# Fitting a minibinder to a DUF6378 domain-containing protein

The chemical problem at this site is how to cover an oily surface with charges along its edges. The target, a DUF6378 domain-containing protein from Coriobacteriia, presents helices on which methionines and aromatic rings lie close to acidic and basic side chains. Our 68-residue minibinder meets them with two helices joined by a loop.

Target sequence: MSEDDKTEQTPFVEELLKALPKKASYAMTEETERSRLLDDARKVVCCDREIKYGFVEDNFWDIARMWGVYLGVDLERRDVANMMILLKVARNNHAHPDDPGHRDNWVDIAGYAACGAEVDV

Starting binder: MTLEELAAIMRRRRREADEIYEDILRRRAERSGDPDPDRPYDLYDEMREVLDVISDIFIRRVERELKN

Computed backbone of the complex, before any changes:
Amino acid sequence: MSEDDKTEQTPFVEELLKALPKKASYAMTEETERSRLLDDARKVVCCDREIKYGFVEDNFWDIARMWGVYLGVDLERRDVANMMILLKVARNNHAHPDDPGHRDNWVDIAGYAACGAEVDV
Amino acid sequence: MTLEELAAIMRRRRREADEIYEDILRRRAERSGDPDPDRPYDLYDEMREVLDVISDIFIRRVERELKN
Repeated sequence: MSEDDKTEQTPFVEELLKALPKKASYAMTEETERSRLLDDARKVVCCDREIKYGFVEDNFWDIARMWGVYLGVDLERRDVANMMILLKVARNNHAHPDDPGHRDNWVDIAGYAACGAEVDV
Repeated sequence: MTLEELAAIMRRRRREADEIYEDILRRRAERSGDPDPDRPYDLYDEMREVLDVISDIFIRRVERELKN
């Protein structure tokens, strides 16, 4: 059997293991971009908006009424959240990753998902 | 239905949506006691801008077709 028929090589497995992220079981408080982004989304939806703009439920009803009149359909509050998530996805598909607003779109997607879960009852 | 009739319907719906938006702004001012001109860009601003963009695209397309 030649070397070409071998499917297991230590250098390949070692290289693959280097590419895998470390298990979270050793870093329960490890700070990651996932963690920082969720923290930023929490700040936006919990700290800044409720103080100045009232509750998410009322805001989403207002927007659902405004959009629903123009579109000629009955919109629900979850539709508002889902539509904004899709808008942010579309913006990110056309944005360069280095653009400052690109990360903000990801933060906003997480924030709208949390708002959507709250109003989807 | 003609394009002219559709355009009239969509212009009417935009006016009705604008009236709802103005009512939203009035109720927000009443709840906060003051408009806050320094407030961060928020959900209402985004949703209004999305409505503006979509209605402008629609109206421009209808007007272009009516000229042909």

Every structure and binding effect here is computed, and none is measured. Each candidate mutates the reference, meaning the best binder so far, and is compared with it.

## Arg27Asn/Met47Thr/Ser55Val

Given Arg27Asn/Met47Thr/Ser55Val, the model expects diminished binding. In the reference, Arg27 forms a salt bridge with target Asp62, Met47 lies against target Ile63, Trp67 and Met84, and Ser55 touches target Tyr70. Asparagine cannot replace the charge, but the candidate has no reliable placement and no single mutation can be blamed. We keep the starting binder.

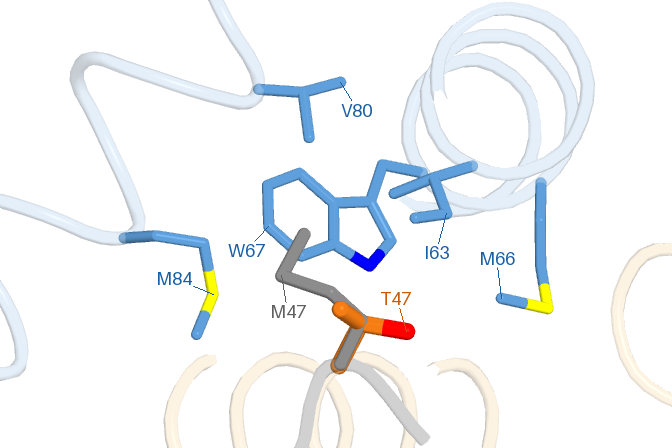
Met47Thr near target Ile63, Trp67 and Met84, with the old side chain gray, the new one orange and target residues blue. Each close-up shows one of several predicted models, with close polar atoms joined by dashes; the text goes by what most predictions agree on, which may be fewer bonds.

## Ile20Val

The Ile20Val variant is predicted to keep about the reference's affinity. Shortened, this first-helix side chain still meets target Arg65 and Met66 but misses Val69. Elsewhere, binder Asp23 pairs with target Arg65, while binder Leu51 leaves target Met66 and Trp67. Gains and losses may cancel, and the reference stands.

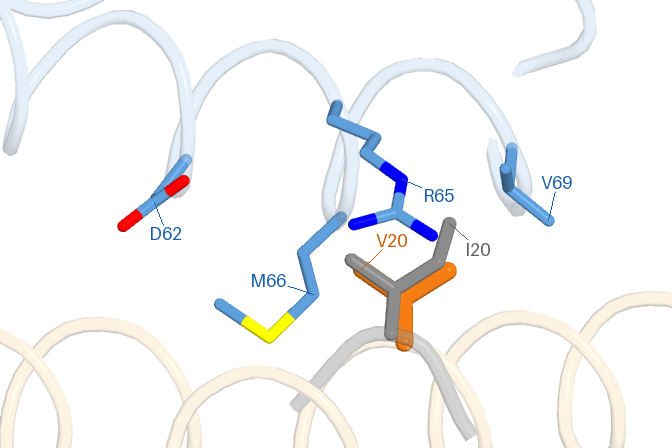
Ile20Val beside target Arg65, Met66 and Val69.

## Ile20Leu/Arg27Met/Glu46Arg

The complex bearing Ile20Leu/Arg27Met/Glu46Arg is likely looser than the reference's, and the model cannot settle on its geometry. Leucine keeps position 20 hydrophobic, but Met27 forfeits the salt bridge to target Asp62, and Arg46 puts a positive charge where glutamate paired with target Lys88 and Arg91. Repulsion is plausible, though untested alone. We discard all three.

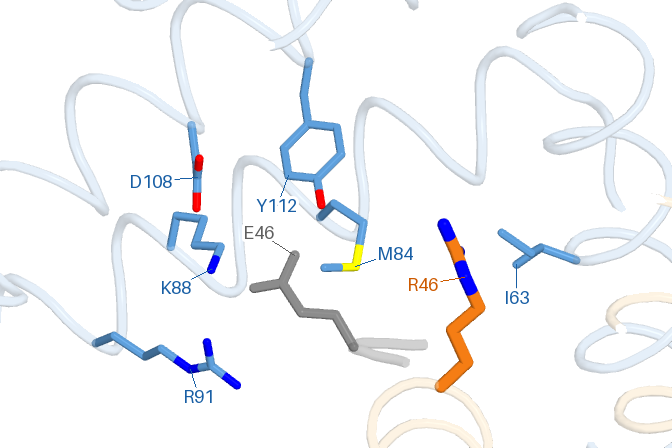
Glu46Arg, laid onto the earlier design's pose, near target Lys88, Arg91 and Asp108.

## Asp36Phe

When it comes to Asp36Phe, predicted binding stays about where it was. Neither side chain at this loop position makes lasting contact with the target, so the ring apparently has nothing to cover. Binder Leu51 slips off target Trp67, and we keep the reference.

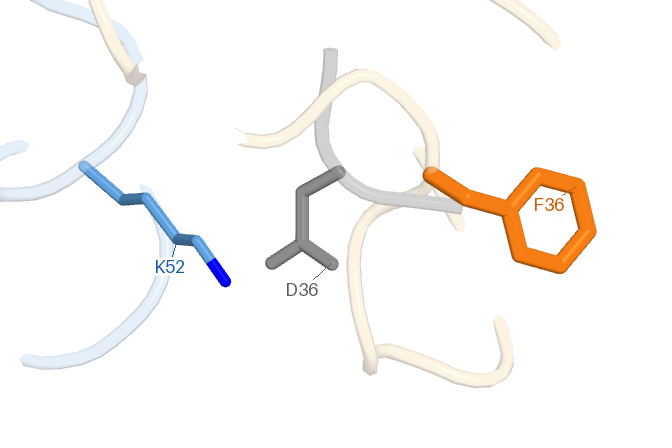
Asp36Phe with target Lys52.

## Arg39Leu

Given Arg39Leu, the model expects essentially unaltered binding. This loop position also holds no persistent target contact, before or after. Binder Leu51 again loses target Trp67, at no evident cost. Arg39 stays.

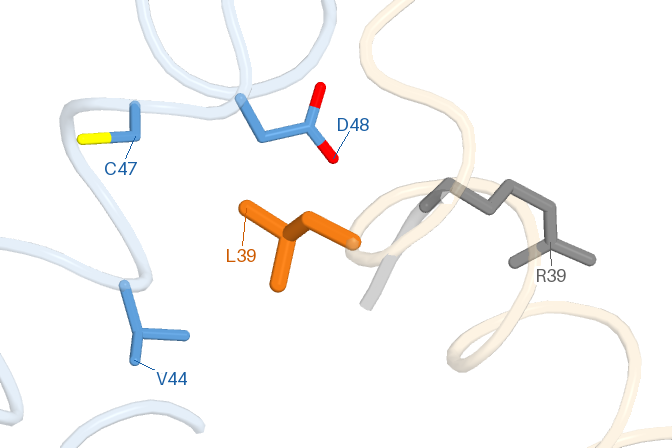
Arg39Leu, with the old binder laid onto the new pose, near target Val44, Cys47 and Asp48.

## Arg13Met

The Arg13Met variant is predicted to lose affinity. Arg13, on the first helix, rests against target Tyr70, whereas the methionine candidate finds no dependable binding mode. Methionine could also pack on a ring, so the arginine's polar head may matter, though the old contact does not establish why. We retain Arg13.

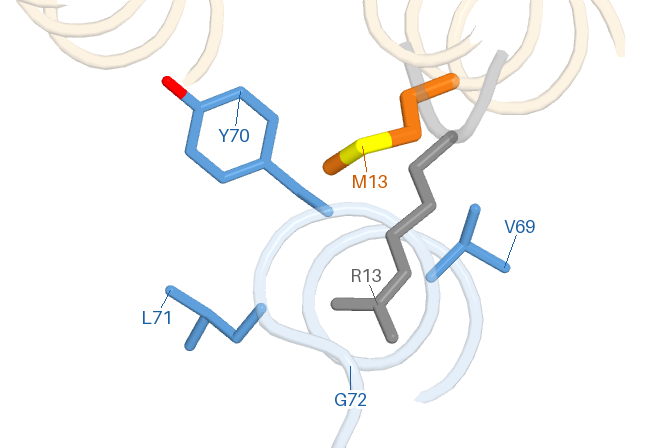
Arg13Met near target Val69, Tyr70 and Leu71.

## Ile24Asn

With Ile24Asn, the complex is likely looser. Ile24 lies against target Asp62, and with asparagine the binder's position becomes uncertain. Despite the acidic neighbor, a nonpolar side chain may suit this spot, and asparagine is also a poor helix former. The mutation is dropped.

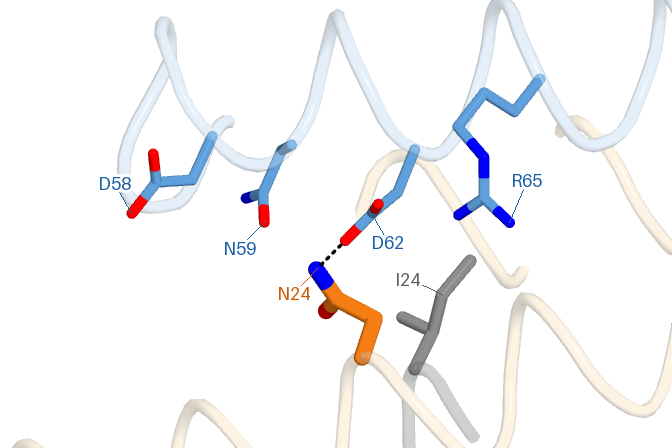
Ile24Asn near target Asn59, Asp62 and Arg65.

## Asp42Met/Tyr44Arg/Leu51Gly

As for Asp42Met/Tyr44Arg/Leu51Gly, predicted binding gets worse, and no trustworthy complex emerges. Asp42 has no regular target partner, but Tyr44 hydrogen-bonds to target Asn59 and touches Ile63, while Leu51 covers target Met66, Trp67 and Tyr70. Glycine removes that cover and may weaken the second helix, although we cannot separate the three effects. The reference stands.

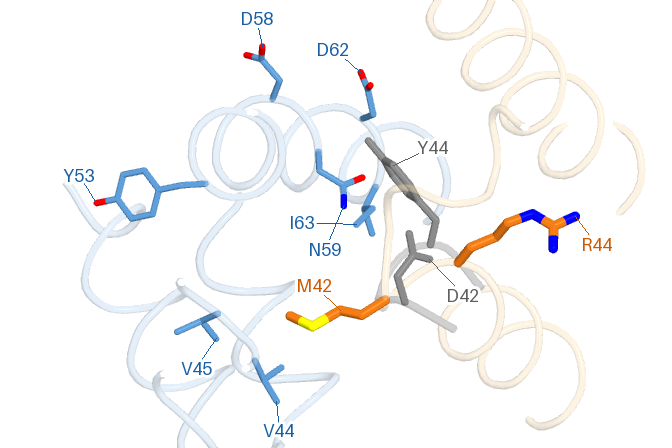
Tyr44Arg and Asp42Met near target Tyr53, Asn59 and Ile63.

## Leu43Thr

Given Leu43Thr, the model expects much the same binding. Leu43, early in the second helix, contacts target Ile63 and Tyr112. Threonine keeps Tyr112 and trades Ile63 for target Lys52 and Tyr53, hydrogen-bonding to the Lys52 backbone. Polar contacts seem to offset the lost hydrophobic bulk, and we keep leucine.

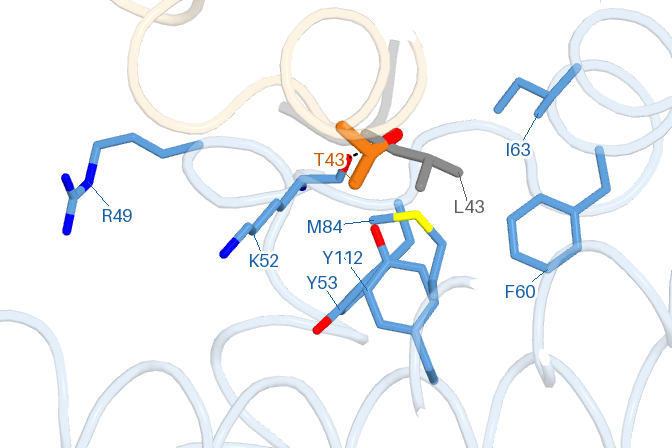
Leu43Thr among target Lys52, Tyr53, Ile63 and Tyr112.

## Met47Ala

The Met47Ala variant is predicted to gain a great deal of affinity. Alanine gives up target Met84 but still touches Ile63 and Trp67, and its backbone now hydrogen-bonds to that tryptophan. Binder Leu43 gains target Asn59, while binder Val50 and Leu51 lose target Leu87 and Trp67, respectively. I infer that methionine crowds this spot and a methyl group lets the second helix seat better. This candidate becomes the reference.

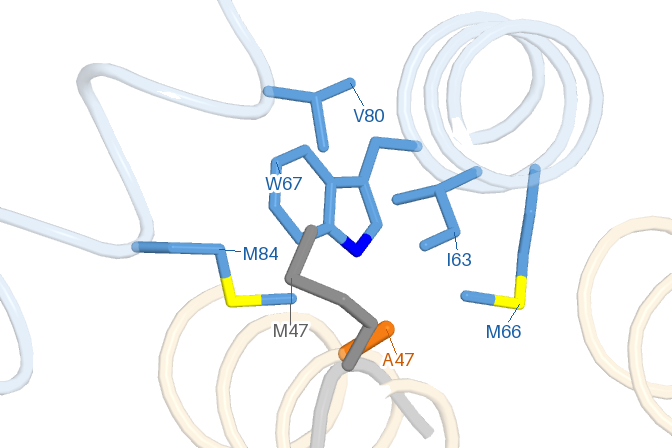
Met47Ala facing target Ile63, Trp67 and Met84.

## Glu46Asp

The complex bearing Glu46Asp is likely tighter than the new reference's. Aspartate keeps the salt bridges to target Lys88 and Arg91 and the contacts with Met84 and Leu87, and adds a hydrogen bond to target Tyr112. It remains near the like charge of target Asp108. Binder Glu49 and Val50 pick up target Leu87, while binder Glu16 loses target Val69. The shorter acid seems to fit this polar cluster better, and we carry it forward.

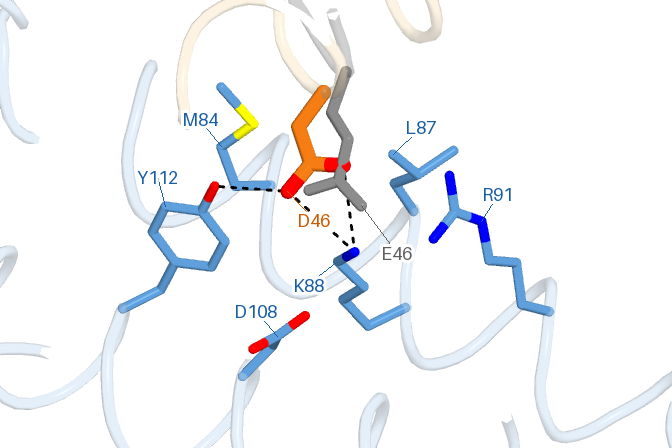
Glu46Asp among target Lys88, Arg91, Asp108 and Tyr112.

## Met10Leu/Ile24Met/Tyr41Met

When it comes to Met10Leu/Ile24Met/Tyr41Met, predicted binding gets better. Positions 10 and 24 keep their target partners, Tyr70 and Asp62. In the loop, Tyr41 lay on target Lys52 and Tyr53, whereas Met41 settles among target Val44, Ile51, Asp108, Gly111 and Tyr112, its backbone hydrogen-bonding to Asp108.

Binder Pro40, Asp46 and Phe58 gain packing against target Val44, Tyr112 and Leu71, respectively, and binder Tyr44 leaves target Ile63. A flexible methionine suits such a largely nonpolar recess, but no candidate isolates its contribution. All three mutations enter the reference.

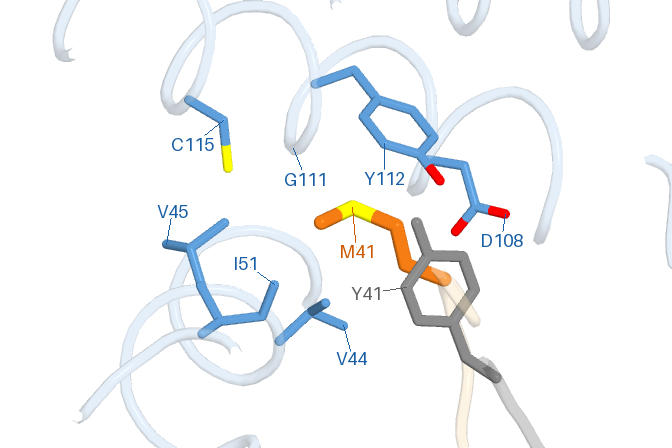
Tyr41Met among target Val44, Ile51, Asp108, Gly111 and Tyr112.

## Val50Ile

Given Val50Ile, the model expects roughly unchanged binding. Valine already meets target Trp67 and Leu87, and isoleucine extends to Met83 and Met84 as well. There is apparently room for the extra carbon but little reward, so Val50 stays.

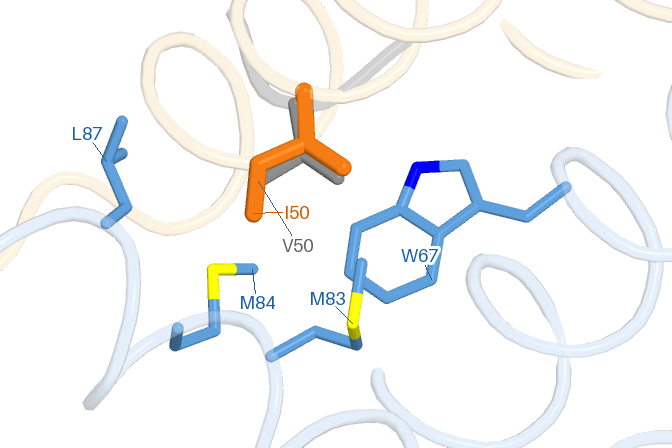
Val50Ile against target Trp67, Met83, Met84 and Leu87.

## Ser55Phe

The Ser55Phe variant is predicted to lose much affinity. Serine touches only target Tyr70, while phenylalanine also reaches Trp67, Leu71 and Met83 and makes a backbone hydrogen bond to Tyr70. However, binder Met41 loses target Gly111 and its hydrogen bond to Asp108, and binder Leu51 loses target Met66. The ring may wedge the second helix out of position, disturbing distant contacts. We keep serine.

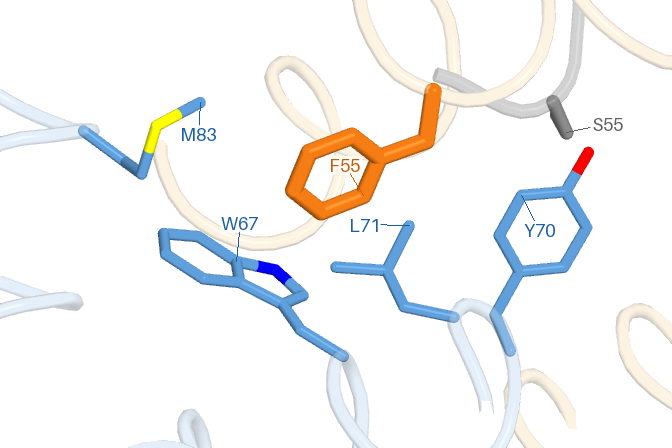
Ser55Phe against target Trp67, Tyr70, Leu71 and Met83.

## Glu49Met

With Glu49Met, the complex is likely about as tight as before. On the second helix, Glu49 touches target Leu87 and forms a salt bridge with Arg91, whereas methionine simply leans on Arg91. The bridge seems dispensable, perhaps because binder Asp46 also pairs with that arginine. The reference is unchanged.

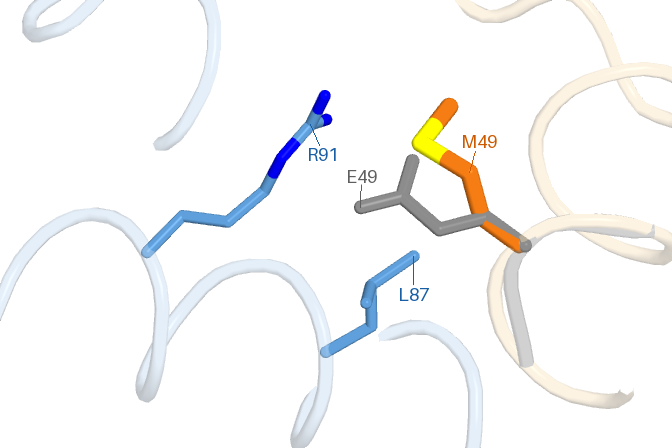
Glu49Met beside target Leu87 and Arg91.

## Ala17Ser

As for Ala17Ser, predicted binding stays about level. Serine preserves this first-helix contact with target Met66 and adds hydrogen bonds to the backbone of target Met66 and Tyr70. These may only repay the cost of taking a hydroxyl out of water. Ala17 remains.

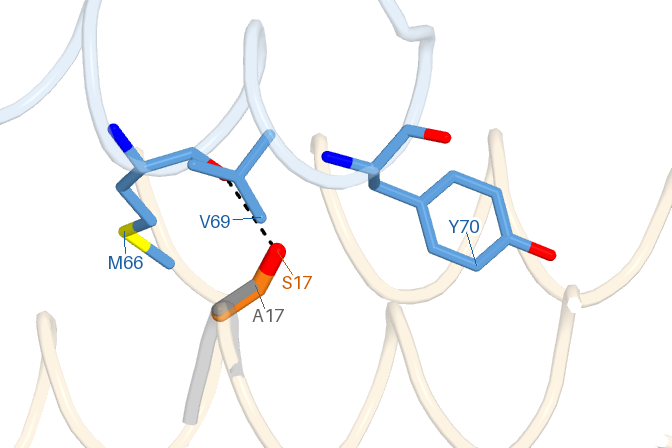
Ala17Ser near target Met66, Val69 and Tyr70.

## What the predictions favor

The best design carries Met10Leu/Ile24Met/Tyr41Met/Glu46Asp/Met47Ala. It is predicted to bind far better than the starting binder, and its interface is modelled with confidence.

Final binder: MTLEELAAILRRRRREADEIYEDMLRRRAERSGDPDPDRPMDLYDDAREVLDVISDIFIRRVERELKN

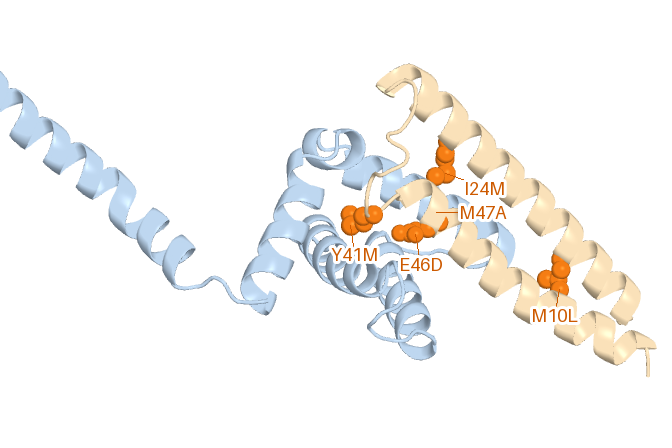
The whole final complex, with the target pale blue, the binder pale orange and side chains that differ from the start as orange spheres.

The predictions favor a close fit along the binder's second helix: alanine at 47 against target Ile63 and Trp67, a short acid at 46 for target Lys88, Arg91 and Tyr112, and a small residue at 55 beside target Tyr70. Binder Val50, Leu51, Ile54 and Phe58 cover the surrounding hydrophobic surface, and binder Tyr44 hydrogen-bonds to target Asn59.

On the first helix, they favor Arg13 against target Tyr70 and a nonpolar side chain at 24 near target Asp62, which also pairs with binder Arg27. Methionine at loop position 41 fits between target Val44 and Tyr112, though its benefit is seen only alongside other mutations.

The predictions argue against methionine at 13 or 47, asparagine at 24 and phenylalanine at 55. Arginine at 46 and glycine at 51 are suspect, but appear only in combinations. Extra contacts alone, as with Ile50 or Ser17, bring no clear predicted gain, and the modelled target chiefly rewards side chains sized to the space it offers.